Sequence changes in a minibinder against the Culicoides sonorensis protein CSON010336

Target, CSON010336 (possibly a single domain of it): MPSDLEIEEIHNLLSRHRIQIGKDIEAHLLGLLVKKNVLTLDDEEFVSNGLTIDDKCNRLIEIISKNGYDKFQEFCYSIESEFTKLITDLINDGLNCSKLN

Starting minibinder: MSRRNFTREEEEEALRVLRRVKRKFRGKFPDFDNLTEEQGYELVDYIMDNYPELADQIFGSLQNDLLGNTRVKIDVFLYWMRRANQ

A model of the two together, with the target as the first chain:
Amino acid sequence: MPSDLEIEEIHNLLSRHRIQIGKDIEAHLLGLLVKKNVLTLDDEEFVSNGLTIDDKCNRLIEIISKNGYDKFQEFCYSIESEFTKLITDLINDGLNCSKLN
Amino acid sequence: MSRRNFTREEEEEALRVLRRVKRKFRGKFPDFDNLTEEQGYELVDYIMDNYPELADQIFGSLQNDLLGNTRVKIDVFLYWMRRANQ
């Protein structure tokens, strides 16, 4: 089971990129995630029911982060070809974030 | 620019370490553009074990040398994250 630190690290990383995530949600990100089995149809409905793009981002970030590195890995694999800006930004940010300081 | 915080000596040390790491792994893995997942993990382990204070800068600079494919980059990145969180 994922640790609280693992969940928090993923949540913080994704939250730093919420503007790009919001743009990708407006494109077709959620549909891709369902197609790749990262999200269920219920997950997609929950995210889509967010009242603002920021609320939708928060809902998606919670779903991806709460199951730790395994779910985050599935997310990264699903977006690697169609959302190259986002995956590149995440990799570069993660490499620049010192784990402790 | 706020990037003027490092001393010249600190910047020079980081550059020396980066060149040393590049030399070591290019000699060990001659097809550096085509590393496997396992070879990438070995690179992560070496950097984390030997240069923890400079790890982010060193690996970020070497990332292009892992250009075999995006899946390998993702796998190595996630290994880095898991390793760093331990």
């Amino acid at each position: 089971m994922p640790s609280d630190l693992e969940i928090e690290e993923i949540h913080n990383l994704l939250s730093r990129h919420r503007i790009q995530i919001g743009k990708d949600i407006e494109a077709h990100l959620l549909g891709l995630l369902v197609k790749k089995n990262v999200l269920t149809l219920d997950d997609e409905e929950f995210v889509s029911n967010g009242l603002t793009i920021d609320d939708k981002c928060n809902r998606l970030i919670e779903i991806i982060s709460k199951n730790g590195y395994d779910k985050f890995q599935e997310f990264c694999y699903s977006i690697e070809s169609e959302f190259t800006k986002l995956i590149t930004d995440l990799i570069n940010d993660g490499l620049n974030c010192s784990k402790l300081n | 620019m706020s990037r003027r915080n490092f001393t010249r000596e600190e910047e020079e040390e980081a550059l020396r370490v980066l060149r040393r790491v590049k030399r070591k792994f290019r000699g060990k893995f001659p097809d550096f553009d085509n590393l496997t997942e396992e070879q990438g993990y070995e690179l992560v382990d070496y950097i984390m074990d030997n240069y923890p204070e400079l790890a982010d800068q060193i690996f970020g600079s070497l990332q292009n040398d892992l250009l075999g494919n995006t899946r390998v980059k993702i796998d190595v990145f996630l290994y880095w994250m898991r390793r760093a969180n331990q």

All structures and binding changes described here were computed predictions, not measurements.

Design 1. Given D75->N and F77->L, the model expected weaker binding than for the parent, the starting minibinder. In the parent's helix 4, D75 hydrogen-bonded to target Y77, and F77 lay against target F72, I91, G94 and L95. The variant could not be placed reliably, so the lost charge and the lost ring could not be told apart as causes. Neither change was kept.

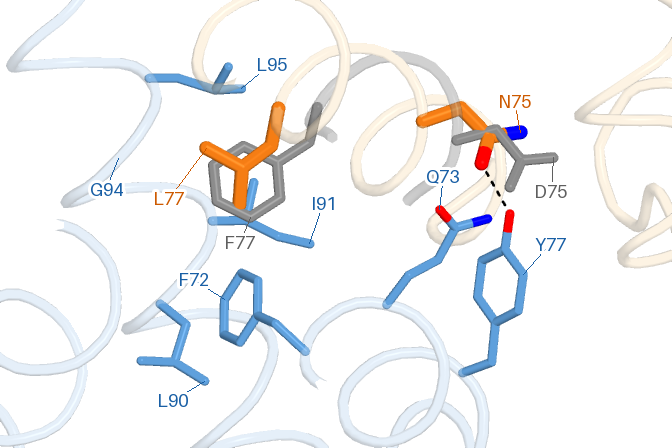
F77->L and D75->N near target F72, Y77, I91 and L95, with old side chains gray, new ones orange and target residues blue. Dashes in these pictures mark polar contacts in a single prediction; the discussion ignores those that don't recur across predictions.

Design 2. Upon D75->S, F77->H and L78->F, the complex was predicted to form about as readily as the parent's. S75 lost the hydrogen bond to target Y77, and H77 lost target F72, while F78 added target Y69 and C76 to leucine's contacts. The binder shifted, and its M81 lost some contacts. Gains and losses may have cancelled, and the parent was retained.

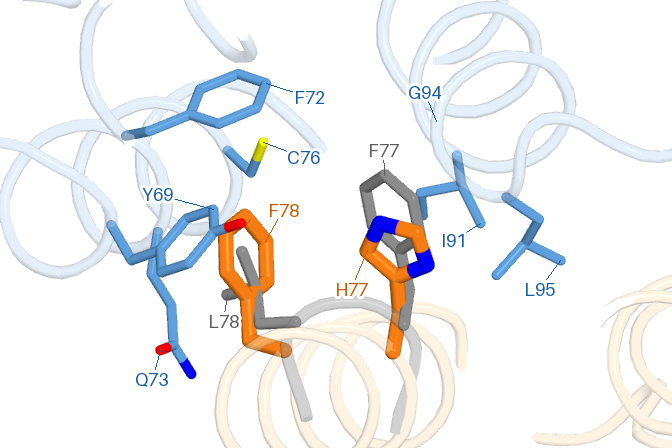
F77->H and L78->F with target Y69, F72, C76, I91 and L95.

Design 3. Applied to the parent, D56->A was neutral for predicted binding. Both side chains at this helix 3 position only grazed target L95 and C97, suggesting that the carboxylate contributed little here. The change was dropped.

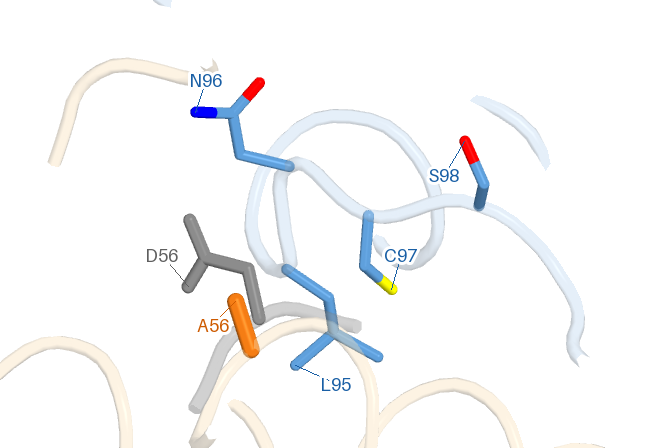
D56->A beside target L95 and C97.

Design 4. With R71->K in helix 4, predicted binding stayed put. Lysine still lay against target Y77 but lost arginine's salt bridge to target E80. Elsewhere, binder D75 gained a hydrogen bond to target Q73, and binder M81 left target F72. The salt bridge appeared dispensable, though the parent kept R71.

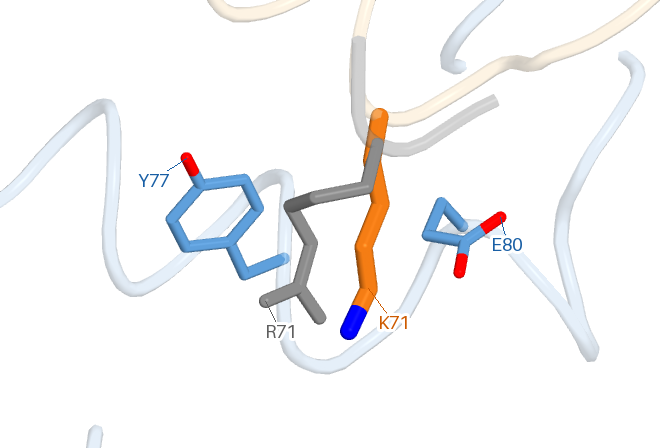
R71->K beside target Y77 and E80.

Design 5. The variant with A55->W, R71->K and D75->E seemed, in the model, to bind less strongly than the parent. No dependable arrangement emerged, and it was discarded. Since R71->K alone had been neutral, suspicion fell on the bulky tryptophan at a helix 3 site without steady target contact, or on the longer acid facing target Y77.

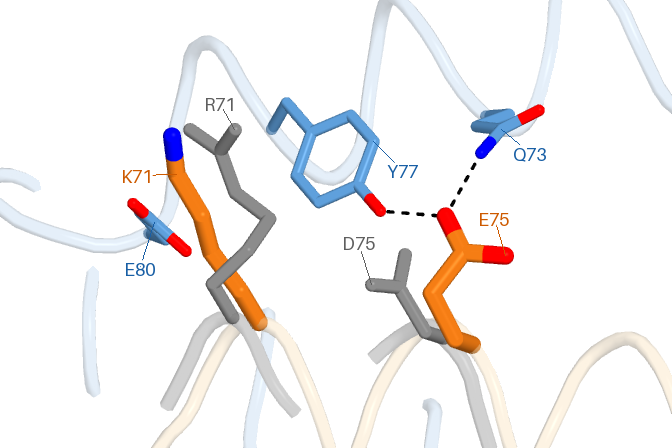
D75->E and R71->K with target Q73, Y77 and E80.

Design 6. Given R82->P, the model expected diminished binding. R82 had rested on target Y69 and formed a salt bridge with target D70. Proline can supply no such charge and probably disturbed helix 4, although the modelled complex was too uncertain to show this. Arginine was retained.

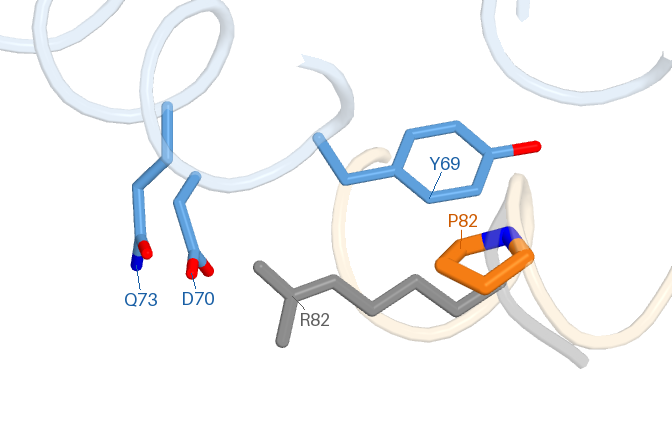
R82->P near target Y69, D70 and Q73.

Design 7. Upon F59->W in helix 3, the modelled complex formed about as readily as before. The larger ring met only target L95, as phenylalanine had, and binder I74 lost contact with target E80. Extra bulk apparently offered nothing here and was not kept.

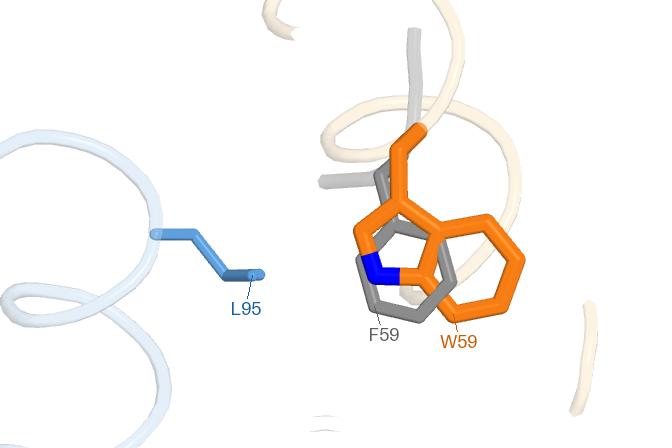
F59->W beside target L95.

Design 8. Applied to the parent, L78->F favored predicted binding. Leucine had touched target F72 and Q73, whereas phenylalanine also reached Y69 and C76. Fuller coverage of this partly aromatic patch apparently outweighed the contacts that binder F77 and M81 lost with target F72, and M81's lost backbone hydrogen bond to target Y69. This suggested that the other changes in design 2 had masked the benefit. The variant became the parent.

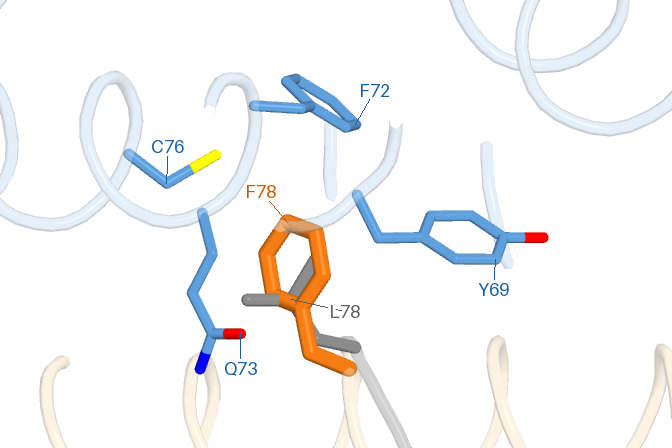
L78->F among target Y69, F72, Q73 and C76.

Design 9. With K73->P and I74->L, predicted binding fell sharply. K73 had only brushed target I91, while I74 had nestled against target C76, Y77 and I87. The variant found no convincing placement and was dropped. Proline inside helix 4 was a likely cause, but leucine's different branching may also have mattered.

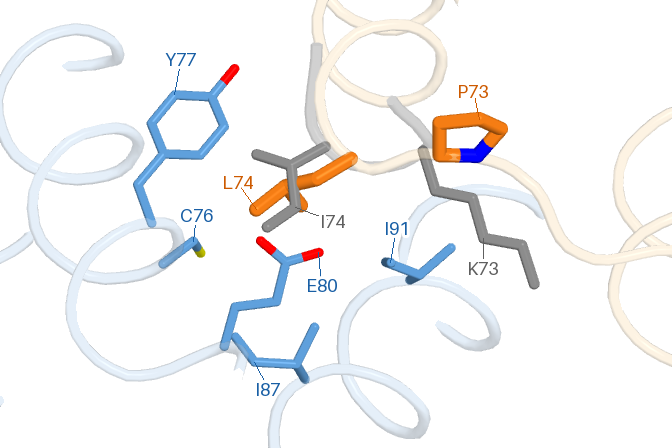
I74->L and K73->P with target C76, Y77, I87 and I91.

Design 10. The variant with F6->V, K73->S and R82->V was predicted to bind far less strongly than the parent. Binder F6, in a loop, and K73 had little target contact, but R82 engaged target Y69, D70 and Q73. Valine could replace neither its salt bridge nor its hydrogen bond, a plausible though unisolated cause. The complex was not modelled with confidence, and the parent stood.

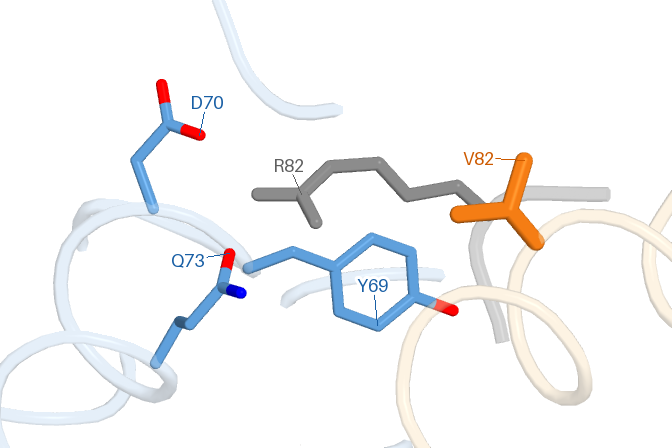
R82->V near target Y69, D70 and Q73.

Design 11. Given Q57->F and F59->L in helix 3, the model expected improved binding. Q57 had made no steady target contact, whereas F57 lay against target L100. L59 kept only a light touch on target L95, and binder D75 no longer packed against target Y77. The new hydrophobic contact may have helped, but the changes were not separated. Both were carried forward.

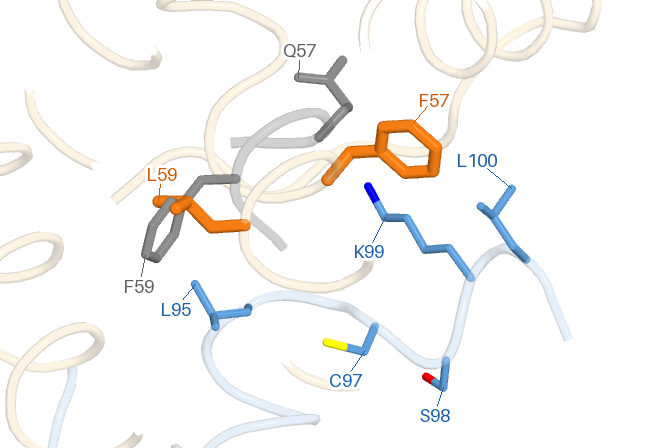
Q57->F and F59->L with target L95, K99 and L100.

Design 12. Upon F6->K and F78->D, the complex was predicted to form far less readily. F6 had been marginal, near target K99, while F78 had covered target Y69, F72, Q73 and C76. Putting a small, charged side chain into that largely nonpolar patch was probably costly, though no trustworthy structure resulted. Both changes were discarded.

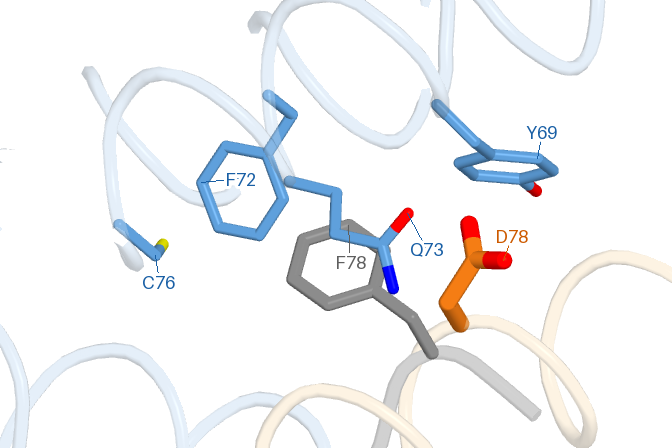
F78->D among target Y69, F72, Q73 and C76.

Design 13. Applied together, F6->M, F78->W and W80->L strongly disfavored predicted binding. W78 hydrogen-bonded to target D70 and Q73 but lost F72 and C76, hinting that it was too large to sit as phenylalanine did. L80 only grazed target L95, where tryptophan had packed, and M6 made no steady contact. The binder shifted, pulling its R82 away from target Y69 and Q73. The parent was retained.

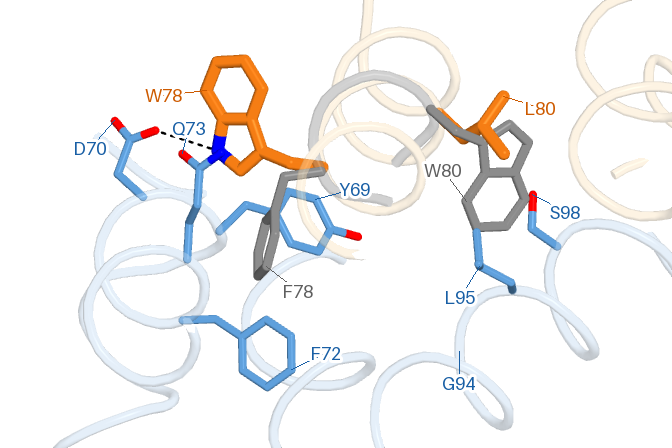
F78->W and W80->L with target Y69, D70, F72, Q73 and L95.

Design 14. With F57->Q, L59->K and F77->Y, predicted binding went down. Q57 only skimmed target S98 and L100, while K59 lay along target L95 and C97, and binder Y77 added target F72. The binder moved, and its W80 left target L95. Weakened hydrophobic contact at L100 and L95 may have outweighed the additions. None of the changes was kept.

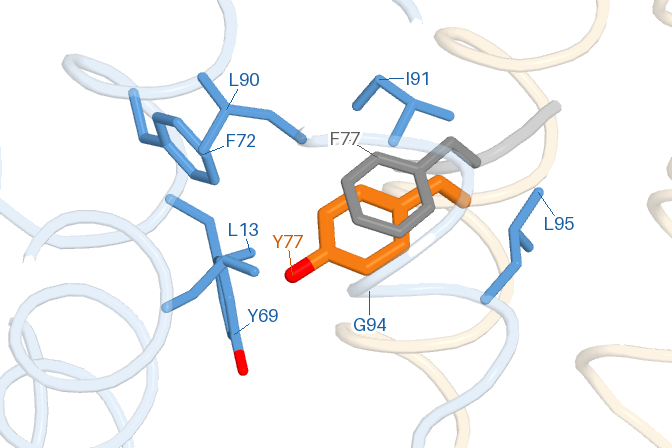
F77->Y with target F72, I91, G94 and L95.

Design 15. The variant with L59->I, N64->L and T70->G seemed, in the model, to bind much less strongly than the parent. I59 lost its light contact with target L95, L64 settled against target N92, and G70 retained only a slight contact with target E80. The binder shifted, and its R3 left target N96. These modest differences did not explain so large a loss, although glycine may have loosened helix 4. The variant was dropped.

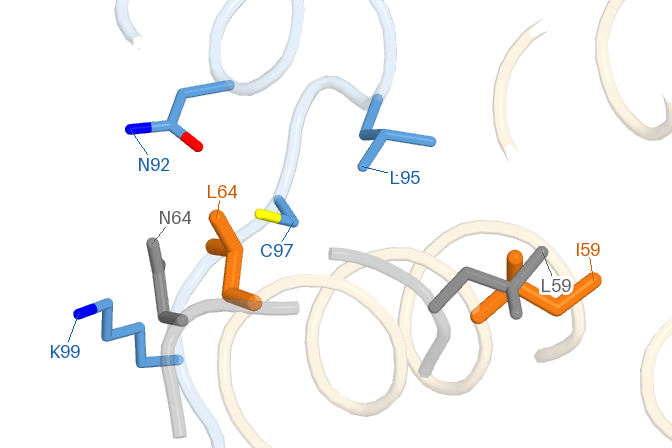
N64->L and L59->I with target N92, L95 and C97.

Design 16. Given F6->L, E12->R and N69->D, the model expected stronger binding. L6 grazed target L100 instead of K99, and neither position 12 in helix 1 nor loop position 69 touched the target steadily before or after. Elsewhere, binder F57 gained contact with target N96, and binder N85 with target Y69. The effect was presumably indirect and could not be assigned to one change. All three entered the parent.

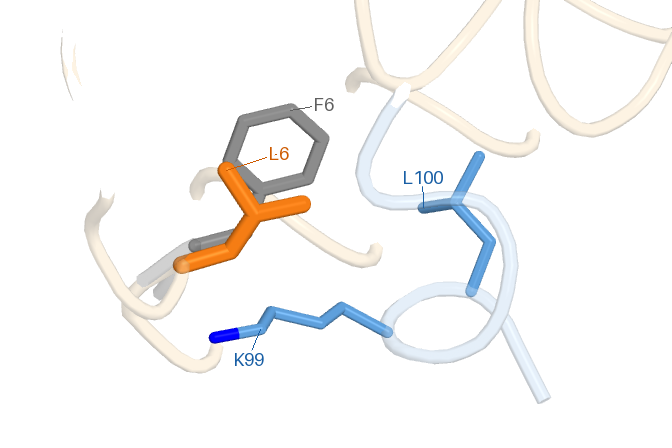
F6->L near target K99 and L100.

Design 17. Upon F57->W, F78->L and W80->T, the modelled complex formed far less readily. W57 kept target L100 but traded N96 and K99 for S98. L78 lost target Y69 and C76, reversing the gain of design 8, and T80 kept target L95 but lost G94. A restored salt bridge between binder R71 and target E80 evidently did not compensate. The parent stood.

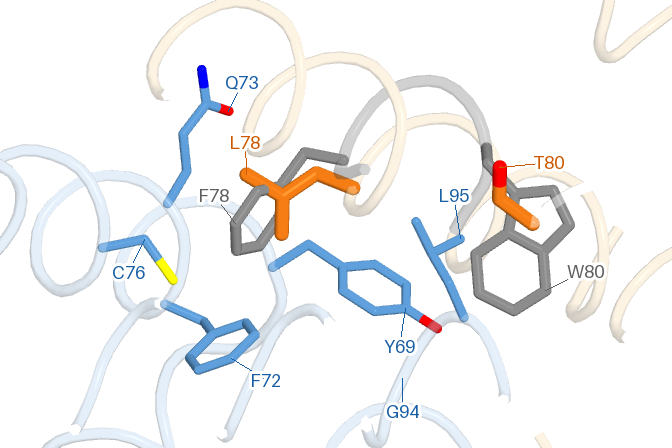
F78->L and W80->T with target Y69, F72, C76, G94 and L95.

Design 18. Applied to the parent, L59->T and T70->Y strongly disfavored predicted binding. T59, like leucine, only brushed target L95. Binder Y70 made closer contact than threonine, lying against target I87 and hydrogen-bonding to T88. However, binder D56 lost target L95, and binder Q63 lost its hydrogen bond to target N92. The bulky ring may have unsettled helix 3's fit, but the cause was not isolated. Neither change was kept.

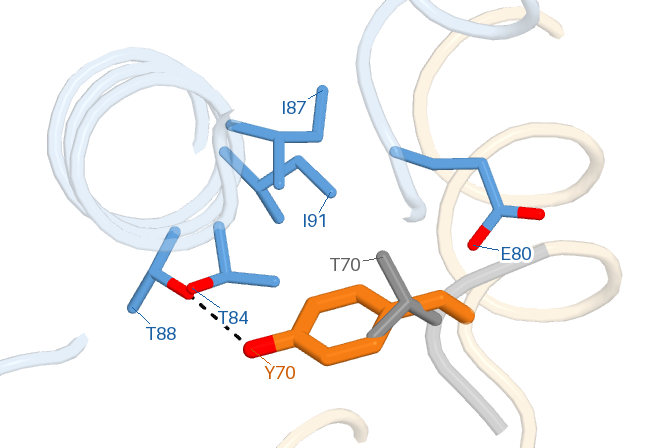
T70->Y with target E80, T84, I87 and T88.

Design 16 was the best overall, with a confidently modelled interface and far better predicted binding than the start. It carried F6->L, E12->R, Q57->F, F59->L, N69->D and L78->F.

Final minibinder: MSRRNLTREEEREALRVLRRVKRKFRGKFPDFDNLTEEQGYELVDYIMDNYPELADFILGSLQNDLLGDTRVKIDVFFYWMRRANQ

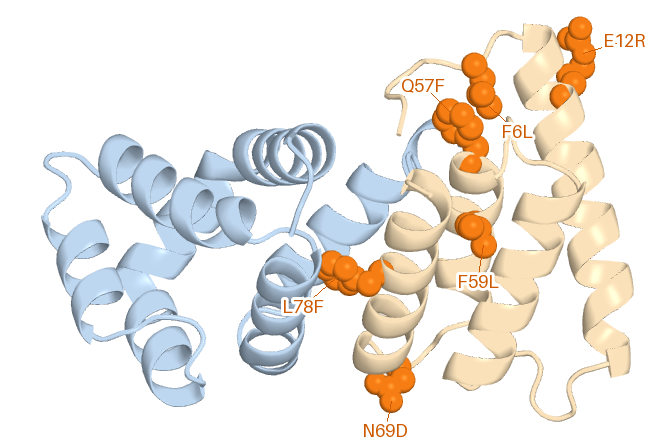
The final complex, with the target pale blue, the binder pale orange and side chains that differ from the start as orange spheres.

For this target, the predictions favored an intact helix 4 with a hydrophobic face: binder I74 against target C76, Y77 and I87, and binder F77 and W80 around target G94 and L95. The best-supported preference was phenylalanine at binder position 78, spanning target Y69, F72, Q73 and C76. Leucine covered less, and designs with tryptophan or aspartate there fared much worse, albeit alongside other changes.

Around this core, the predictions favored keeping binder R82 paired with target D70 and binder D75 hydrogen-bonded to target Y77. In helix 3 they favored F57 near target L100, tested only in combination, while the polar binder residues Q63 and N64 hydrogen-bonded to target N92. Binder positions 56 and 71 tolerated alanine and lysine, respectively. The features to avoid, judged mostly from combined changes, were proline or glycine in helix 4, smaller side chains at binder positions 80 and 82, and a bulky ring at 70.